The site on the CRISPR-associated endoribonuclease Cas2 poses a mixed chemical problem. Its strands expose aliphatic and aromatic side chains, with polar and charged groups among and around them, so a binder has to cover greasy surface while compensating any polar group it takes out of water. The binder here is an antibody Fv. All structures and outcomes are computed rather than measured, so every effect on binding is a prediction.

Target sequence: MADDPMWCLVMFDLPVETKKQRREATRFRHDLLDWGFSMVQFSVYVKYWPTGGQDHATLRAIKTHLPEGGQVRMLALTDRQWATGLRFENAKPRKEAGSPEQLMIF

Starting design: VH: EVQLVQSGAEVKKPGESLKISCKGSGYPSPVVLYGWVRQMPGKGLEWMGVIIPVIDDTRYSPSFQGQVTISADKSISTAYLQWSSLKASDTAMYYCARWVIEVDSSGKYILKEVWGKGTTVTVSS VL: QSVLTQPPSASGTPGQRVTISCSGSSSNIGEFEVYWYQQLPGTAPKLFIYRNNERSSGVPDRFSGSKSGTSASLAISGLRSEDEADYYCAAADASSKTNVFGTGTKVTVL

In silico complex, binder last:
Amino acid sequence: MADDPMWCLVMFDLPVETKKQRREATRFRHDLLDWGFSMVQFSVYVKYWPTGGQDHATLRAIKTHLPEGGQVRMLALTDRQWATGLRFENAKPRKEAGSPEQLMIF
Amino acid sequence: EVQLVQSGAEVKKPGESLKISCKGSGYPSPVVLYGWVRQMPGKGLEWMGVIIPVIDDTRYSPSFQGQVTISADKSISTAYLQWSSLKASDTAMYYCARWVIEVDSSGKYILKEVWGKGTTVTVSS
Amino acid sequence: QSVLTQPPSASGTPGQRVTISCSGSSSNIGEFEVYWYQQLPGTAPKLFIYRNNERSSGVPDRFSGSKSGTSASLAISGLRSEDEADYYCAAADASSKTNVFGTGTKVTVL
Repeated sequence: MADDPMWCLVMFDLPVETKKQRREATRFRHDLLDWGFSMVQFSVYVKYWPTGGQDHATLRAIKTHLPEGGQVRMLALTDRQWATGLRFENAKPRKEAGSPEQLMIF
Repeated sequence: EVQLVQSGAEVKKPGESLKISCKGSGYPSPVVLYGWVRQMPGKGLEWMGVIIPVIDDTRYSPSFQGQVTISADKSISTAYLQWSSLKASDTAMYYCARWVIEVDSSGKYILKEVWGKGTTVTVSS
Repeated sequence: QSVLTQPPSASGTPGQRVTISCSGSSSNIGEFEVYWYQQLPGTAPKLFIYRNNERSSGVPDRFSGSKSGTSASLAISGLRSEDEADYYCAAADASSKTNVFGTGTKVTVL
């Protein structure tokens, strides 16, 4: 009954020119850690579900806590898609947060 | 266990081009990113940049932006570091590192950091 | 240039505790997790500590990390001759939008 294993990559470039922007960027990073992501590189976070299953609560939490401005990209892939070298299409920017963002969901 | 094999030592002259490589074992573990680190003779470690191969996204440390090219070929599990025109100041040891997802016997995953043994580059006239 | 500052050297006799400091800023250690690397002579760096205080697999429990404010520390208790190496802290840095290494500390066992 388990789905294929999957992983989620969250990558971002957030504005940090104002104190408010820095606080929001910091909160977003901490939220990702609280949601079980690991930082691999500055502004590059990954979470893996080895037994499969969709973590809709985590994905929804990310979408509802996006900081204003900048870009946030989220990519969710199965191990099979990762291993085959799938090419990803750019998602349309989201306008509601005042800046474009990209999202691809499986 | 996952291994990284870096290409052999290079002796070059200023102005020459160079492309060095870092190849994984072809093990089926998902590769998250590759990174490159420079260590000049007798000096510390310097972060050069990274590539996220699944989306071909490359990020450089500021002092290396425009100085080198980082690339990857997923089909052969290989990352590259490339100069179009070498300088004497490029003389250094160059390490690659790779972050890989491994699943343990209990079904949990870890991000495993694996380093190559380094490639010595010598640039002299 | 964003650099994490470490003492250039530290020493102790076998069995002693050696502590290595790593001084940063609010843009790096103050914001991000600290990593520690050991580099034995002539070898690649090896990750010893991640997420401030978590030991990598196979790292003895006599190695411990900590972080307070904009500074971090690596402690080696029960110092052994095999611990003689260079040690580097590392963290992400928001101002340069990259990772940065510390200046490195050579540990000598007397």

Numbering is sequential along each chain. Binder residues carry HC (heavy chain) or LC (light chain), and unprefixed residues belong to Cas2. Each round mutates the incumbent, the best design so far.

Round 1 combines HC I101A and HC E102V in CDR-H3. The isoleucine rests against W7, while the glutamate has no stable partner. One would expect this variant to bind about as tightly as the incumbent, which stays. Alanine keeps the W7 contact and valine only grazes that ring, suggesting that the bulk of isoleucine is dispensable.

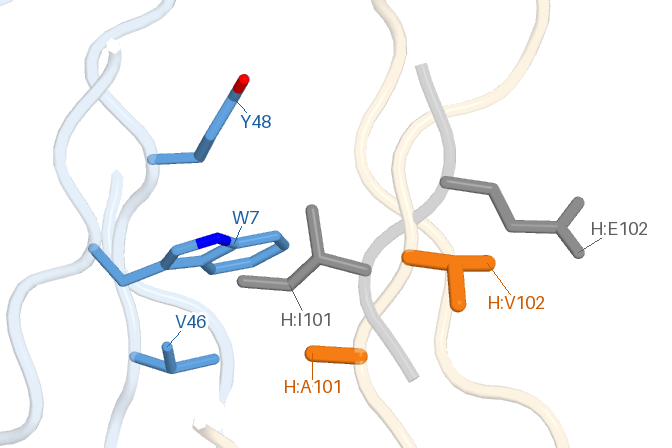
HC I101A and HC E102V near W7, V46 and Y48, with old side chains gray, new ones orange and target residues blue. Throughout, dashed lines are the polar contacts of just the one model drawn; the text counts only contacts that most of the models share.

Round 2 brings HC V54A, HC Y109I and LC N99D. The valine contacts L77 and W82, the tyrosine lies against Y48 and hydrogen-bonds its backbone, and the asparagine hydrogen-bonds Q41. The predicted consequence is preserved binding, and the incumbent stays. In a shifted pose, alanine loses contact, isoleucine meets W7, S38 and V46, and aspartate retains the Q41 bond. Gains may offset losses.

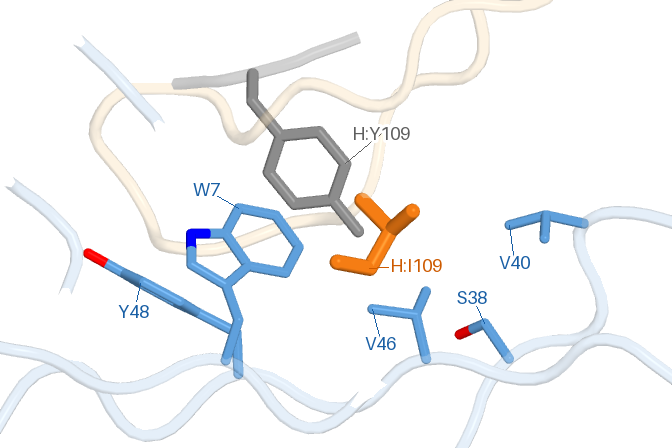
HC Y109I near W7, S38, V46 and Y48, with the old binder overlaid on the new pose.

Round 3 tests HC L33S, at a CDR-H1 leucine that covers V40 and Q41. Against the target, the variant shows a large loss in predicted affinity and is dropped. No reliable pose emerges, so its contacts are unknown. Serine is probably too small and polar to replace the leucine's hydrophobic cover.

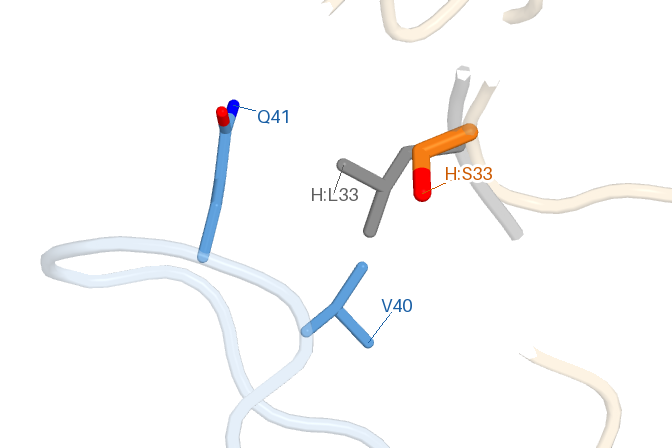
HC L33S near V40 and Q41.

Round 4 combines HC P30K, HC Y109R and LC K97Y. The proline contacts W82, the tyrosine contacts Y48, and the lysine lies on F42 while forming a salt bridge with D13. Computed affinity comes out behind the incumbent's. The pose shifts, with HC K30 only brushing D79 and HC R109 hydrogen-bonding S38. LC Y97 contacts V16, F42 and the L14 backbone. These contacts apparently fail to repay those lost, though no single mutation can be blamed.

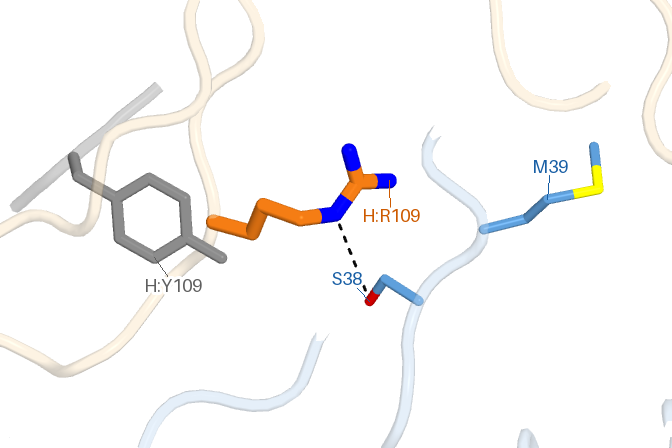
HC Y109R near S38 and M39, with the old binder overlaid on the new pose.

Round 5 tests HC V54I in CDR-H2, where valine contacts L77 and W82. The modelled interaction is essentially undisturbed, and valine stays. Isoleucine also reaches L75, but extra hydrophobic contact here seems to be worth little.

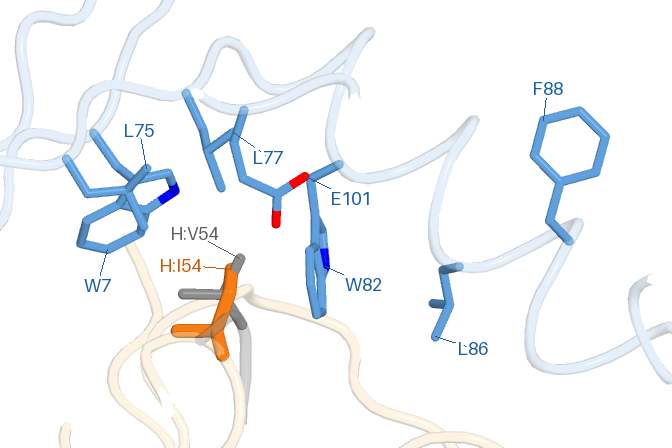
HC V54I near L75, L77 and W82.

Round 6 brings HC V31L, LC K97L and LC N99M. The valine has no lasting contact, the lysine engages D13 and F42, and the asparagine bonds to Q41. One would expect binding about as tight as the incumbent's, so nothing is adopted. HC L31 reaches W7 and L9, LC L97 covers V16 and F42, and LC M99 lies against Q41. HC R59 takes over the D13 salt bridge, which may help offset the lost polar contacts.

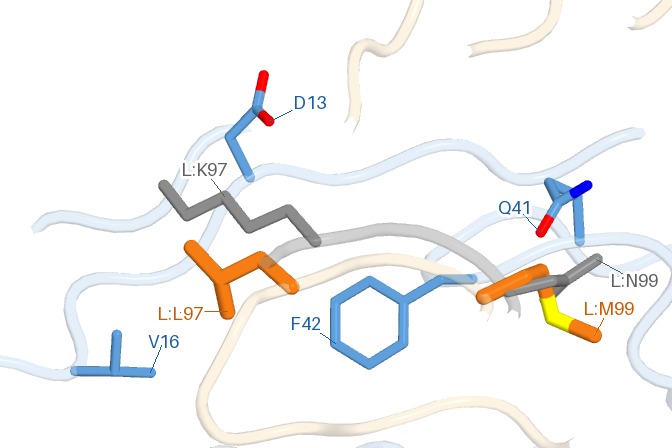
LC K97L and LC N99M near D13, V16, Q41 and F42.

Round 7 pairs HC P28S, at a proline with no stable contact, with HC Y109V, at the tyrosine bonded to Y48. The predicted consequence is strengthened binding, and this variant becomes the incumbent. In a shifted pose, valine meets W7 and HC L111 reaches V40, while serine stays unengaged. The smaller side chain may let CDR-H3 settle differently, but neither mutation is isolated, and the round 2 variant with isoleucine here shows no gain.

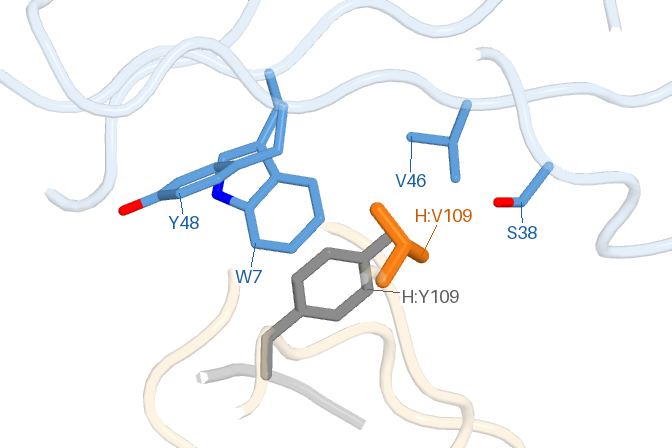
HC Y109V near W7, S38, V46 and Y48, with the old binder overlaid on the new pose.

Round 8 combines HC S29T, HC V109P and LC F32L. The serine is unengaged, the valine contacts W7, and the phenylalanine spans R29, M39 and F42. The variant shows a loss in predicted affinity. Threonine stays unengaged and proline adds Y48, but leucine misses M39. Losing the aromatic ring or constraining the CDR-H3 backbone could be responsible.

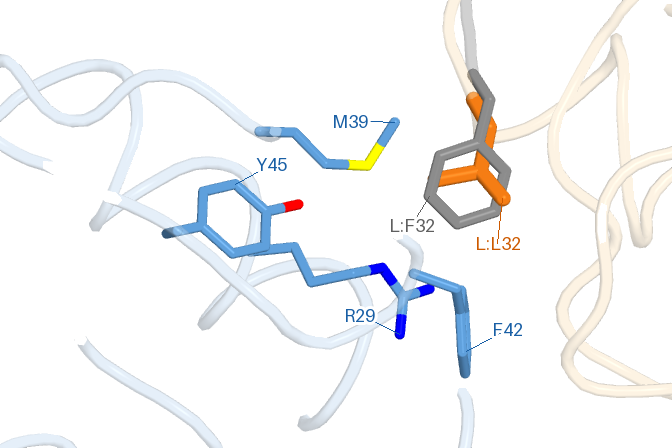
LC F32L near R29, M39 and F42.

Round 9 pairs HC P30L with HC R59E. The proline now contacts L77, and the arginine hydrogen-bonds the F12 backbone. Computed affinity falls behind the incumbent's. The pose moves, and leucine reaches W7 and W82 while glutamate merely skims S43. The lost hydrogen bond, or a new negative charge near D13, may outweigh the added packing.

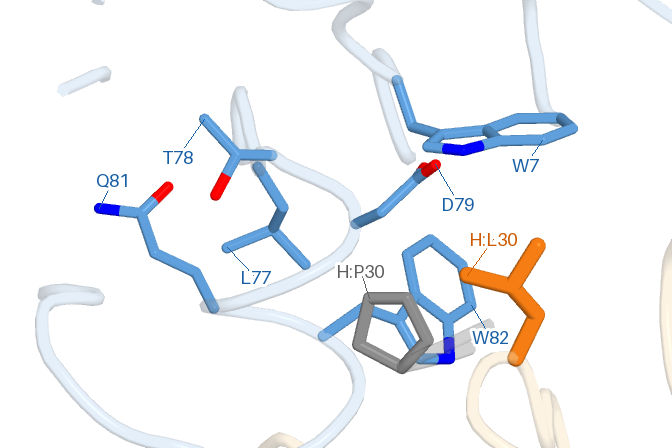
HC P30L near W7, L77 and W82.

Round 10 brings LC E31Q and LC D93E. The CDR-L1 glutamate hydrogen-bonds T26 and forms a salt bridge with R29, while the aspartate grazes F42. With these mutations, the modelled interaction is undermined. In the altered pose, glutamine makes only a hydrogen bond to R29, and LC E93 finds no partner. Loss of the charge pair is a plausible cause.

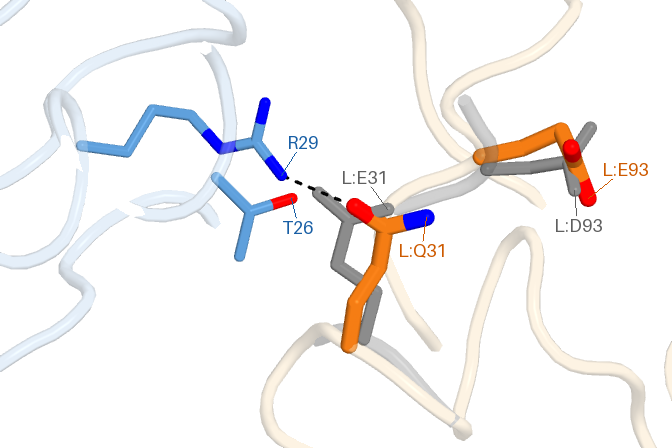
LC E31Q and LC D93E with T26 and R29, the old binder overlaid on the new pose.

Round 11 combines LC A92N and LC K97T in CDR-L3. Both original residues contact F42, and the lysine also pairs with D13. One would expect this variant to bind more weakly than the incumbent. Both replacements keep F42, but the pose shifts and the salt bridge disappears. Since round 6 tolerates replacing the lysine, the larger, polar asparagine beside F42 may contribute.

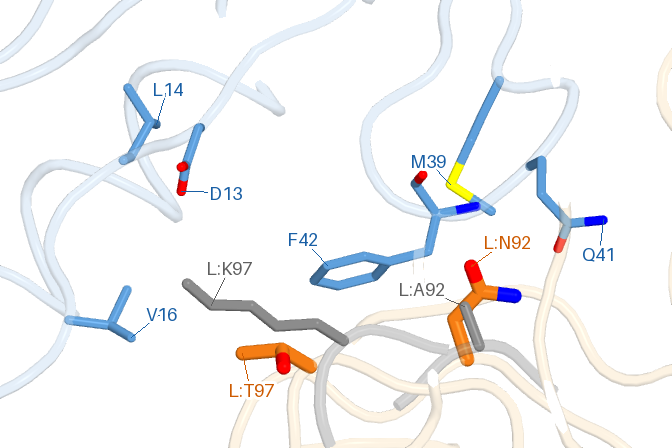
LC K97T and LC A92N near D13, V16 and F42.

Round 12 brings HC D57E, HC G107Q and LC K97G. The aspartate contacts M11 and pairs with R73, the glycine brushes Y48, and the lysine engages D13 and F42. The predicted consequence is preserved binding, and the incumbent stays. HC E57 and LC G97 keep only faint contact with R73 and F42, respectively, while glutamine reaches P50. The contacts do not readily explain why losing these salt bridges costs so little.

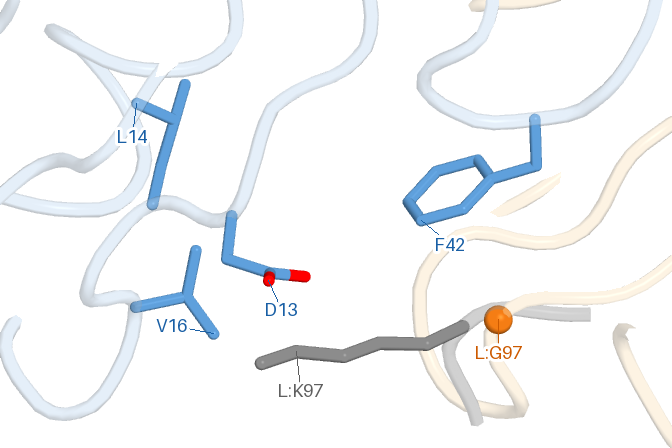
LC K97G near D13, L14, V16 and F42.

Round 13 combines HC S29A, HC D57E and HC I101A. The serine is unengaged, the aspartate meets M11 and R73, and the isoleucine contacts W7, V40 and V46. The variant shows a gain in predicted affinity and becomes the incumbent. HC A29 stays unengaged, glutamate pairs with R73, and HC A101 keeps W7. As the pose shifts, HC V32 reaches V40 and HC V109 gains K47 and a backbone hydrogen bond to S38, while LC K97 releases D13. Two of these mutations appear in earlier neutral rounds, so the benefit may depend on the combination.

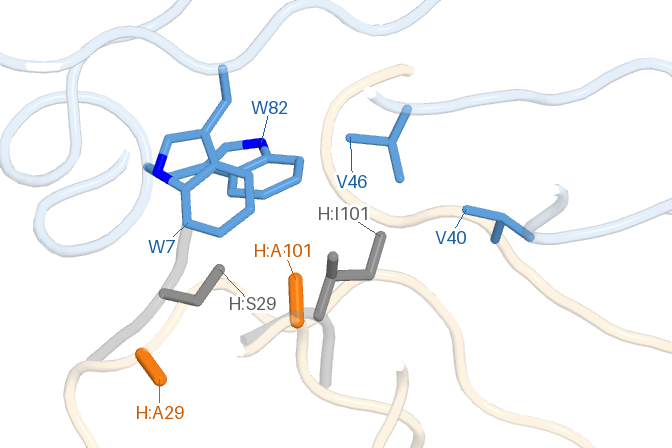
HC I101A and HC S29A with W7, V40, V46 and W82.

Round 14 tests HC I52V, at a CDR-H2 isoleucine resting on V44. Computed affinity comes out ahead, and the mutation is carried forward. Although smaller, valine contacts L9 and M11 as well as V44, and HC L33 gains Q41 and V44 in the shifted pose. Removing one carbon probably lets the binder sit closer to the strands.

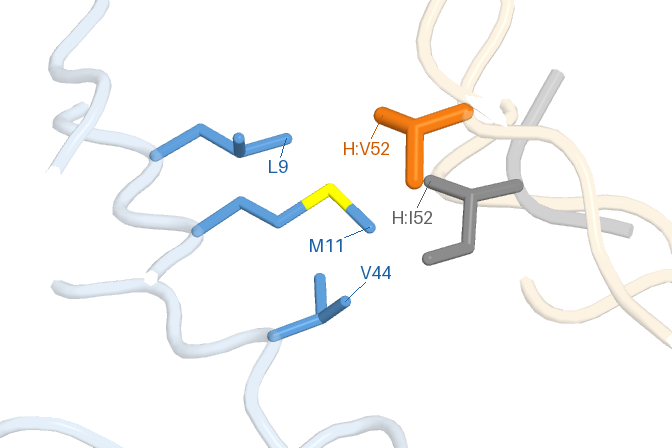
HC I52V near L9, M11 and V44.

Round 15 brings HC P30G, HC G107L and LC E31L. The proline lies against W82 and A83, the glycine brushes Y48, and the glutamate engages T26 and R29. Together, the mutations undermine the modelled interaction. HC L107 reaches P50, but HC G30 only skims W82, and LC L31 scarcely reaches T26 and R29. Both the proline's packing and the glutamate's polar bonds may be missed.

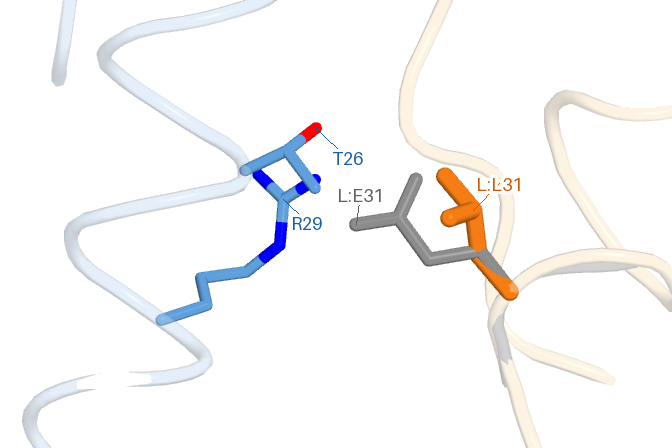
LC E31L near T26 and R29.

Round 16 tests HC E57I, at the glutamate that contacts M11 and forms a salt bridge with R73. One would expect weaker binding than the incumbent's. Isoleucine keeps M11 but loses R73, and HC V32 loses V40, V46 and W82. The position seems to favor an acid able to pair with the arginine.

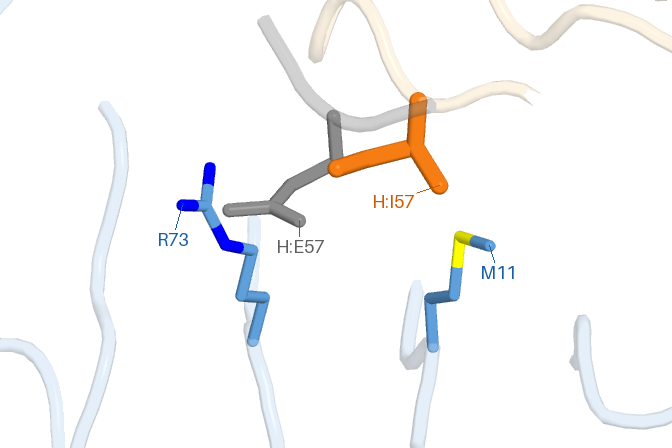
HC E57I near M11 and R73.

Round 17 pairs HC P30D with LC T98I. The proline contacts W82 and A83, and the threonine grazes F42. The predicted consequence is weakened binding. Aspartate retains only marginal contact with W82, while isoleucine is as peripheral as threonine. Replacing a nonpolar ring with a charge is the likelier cause.

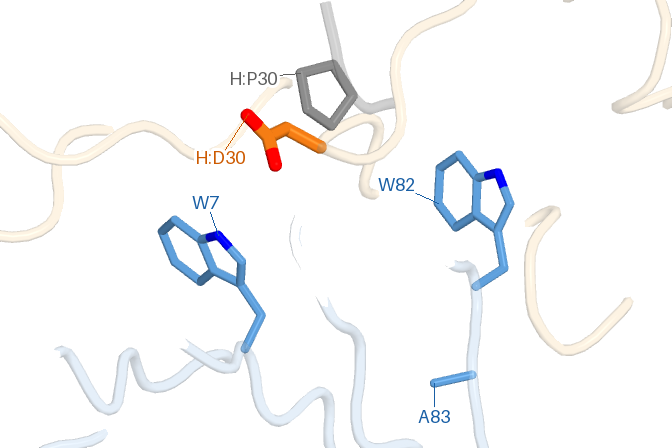
HC P30D near W7, W82 and A83.

The best design overall is the round 14 variant, carrying HC P28S, HC S29A, HC I52V, HC D57E, HC I101A and HC Y109V, with the LC unchanged. Its predicted binding is far better than the starting design's, and its interface is modelled with confidence.

Final design: VH: EVQLVQSGAEVKKPGESLKISCKGSGYSAPVVLYGWVRQMPGKGLEWMGVIVPVIDETRYSPSFQGQVTISADKSISTAYLQWSSLKASDTAMYYCARWVAEVDSSGKVILKEVWGKGTTVTVSS VL: QSVLTQPPSASGTPGQRVTISCSGSSSNIGEFEVYWYQQLPGTAPKLFIYRNNERSSGVPDRFSGSKSGTSASLAISGLRSEDEADYYCAAADASSKTNVFGTGTKVTVL

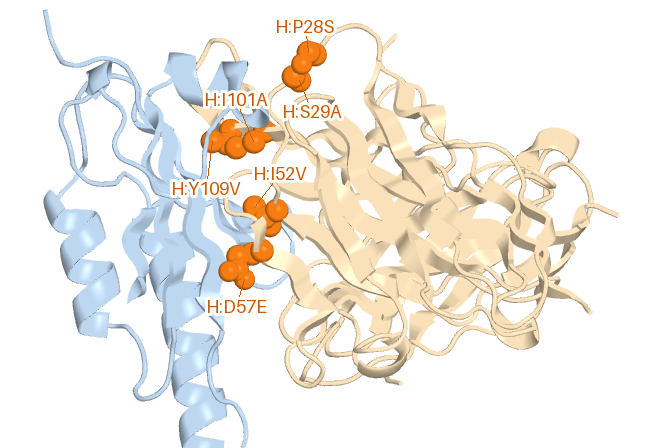
The final complex, with Cas2 pale blue, the binder pale orange and side chains that differ from the start as orange spheres.

The predictions favor compact hydrophobic side chains over the Cas2 strands. The clearest cases are HC L33 on V40, Q41 and V44, and HC V52 on L9, M11 and V44. HC A101 and HC V109 suit W7, although each is adopted alongside other mutations. Around this core, the models favor proline at HC 30 against W82 and A83, and an aromatic ring at LC 32 across R29, M39 and F42, again on evidence from combined mutations. They also favor acids facing the target's arginines, with HC E57 at R73 and LC E31 at R29. LC K97 pairs with D13 in the final model but is sometimes replaceable, and HC 54 tolerates both smaller and larger aliphatic residues. The predictions argue against a small polar residue at HC 33, against neutralizing either acid, and against assuming that a larger side chain or an added contact means tighter binding.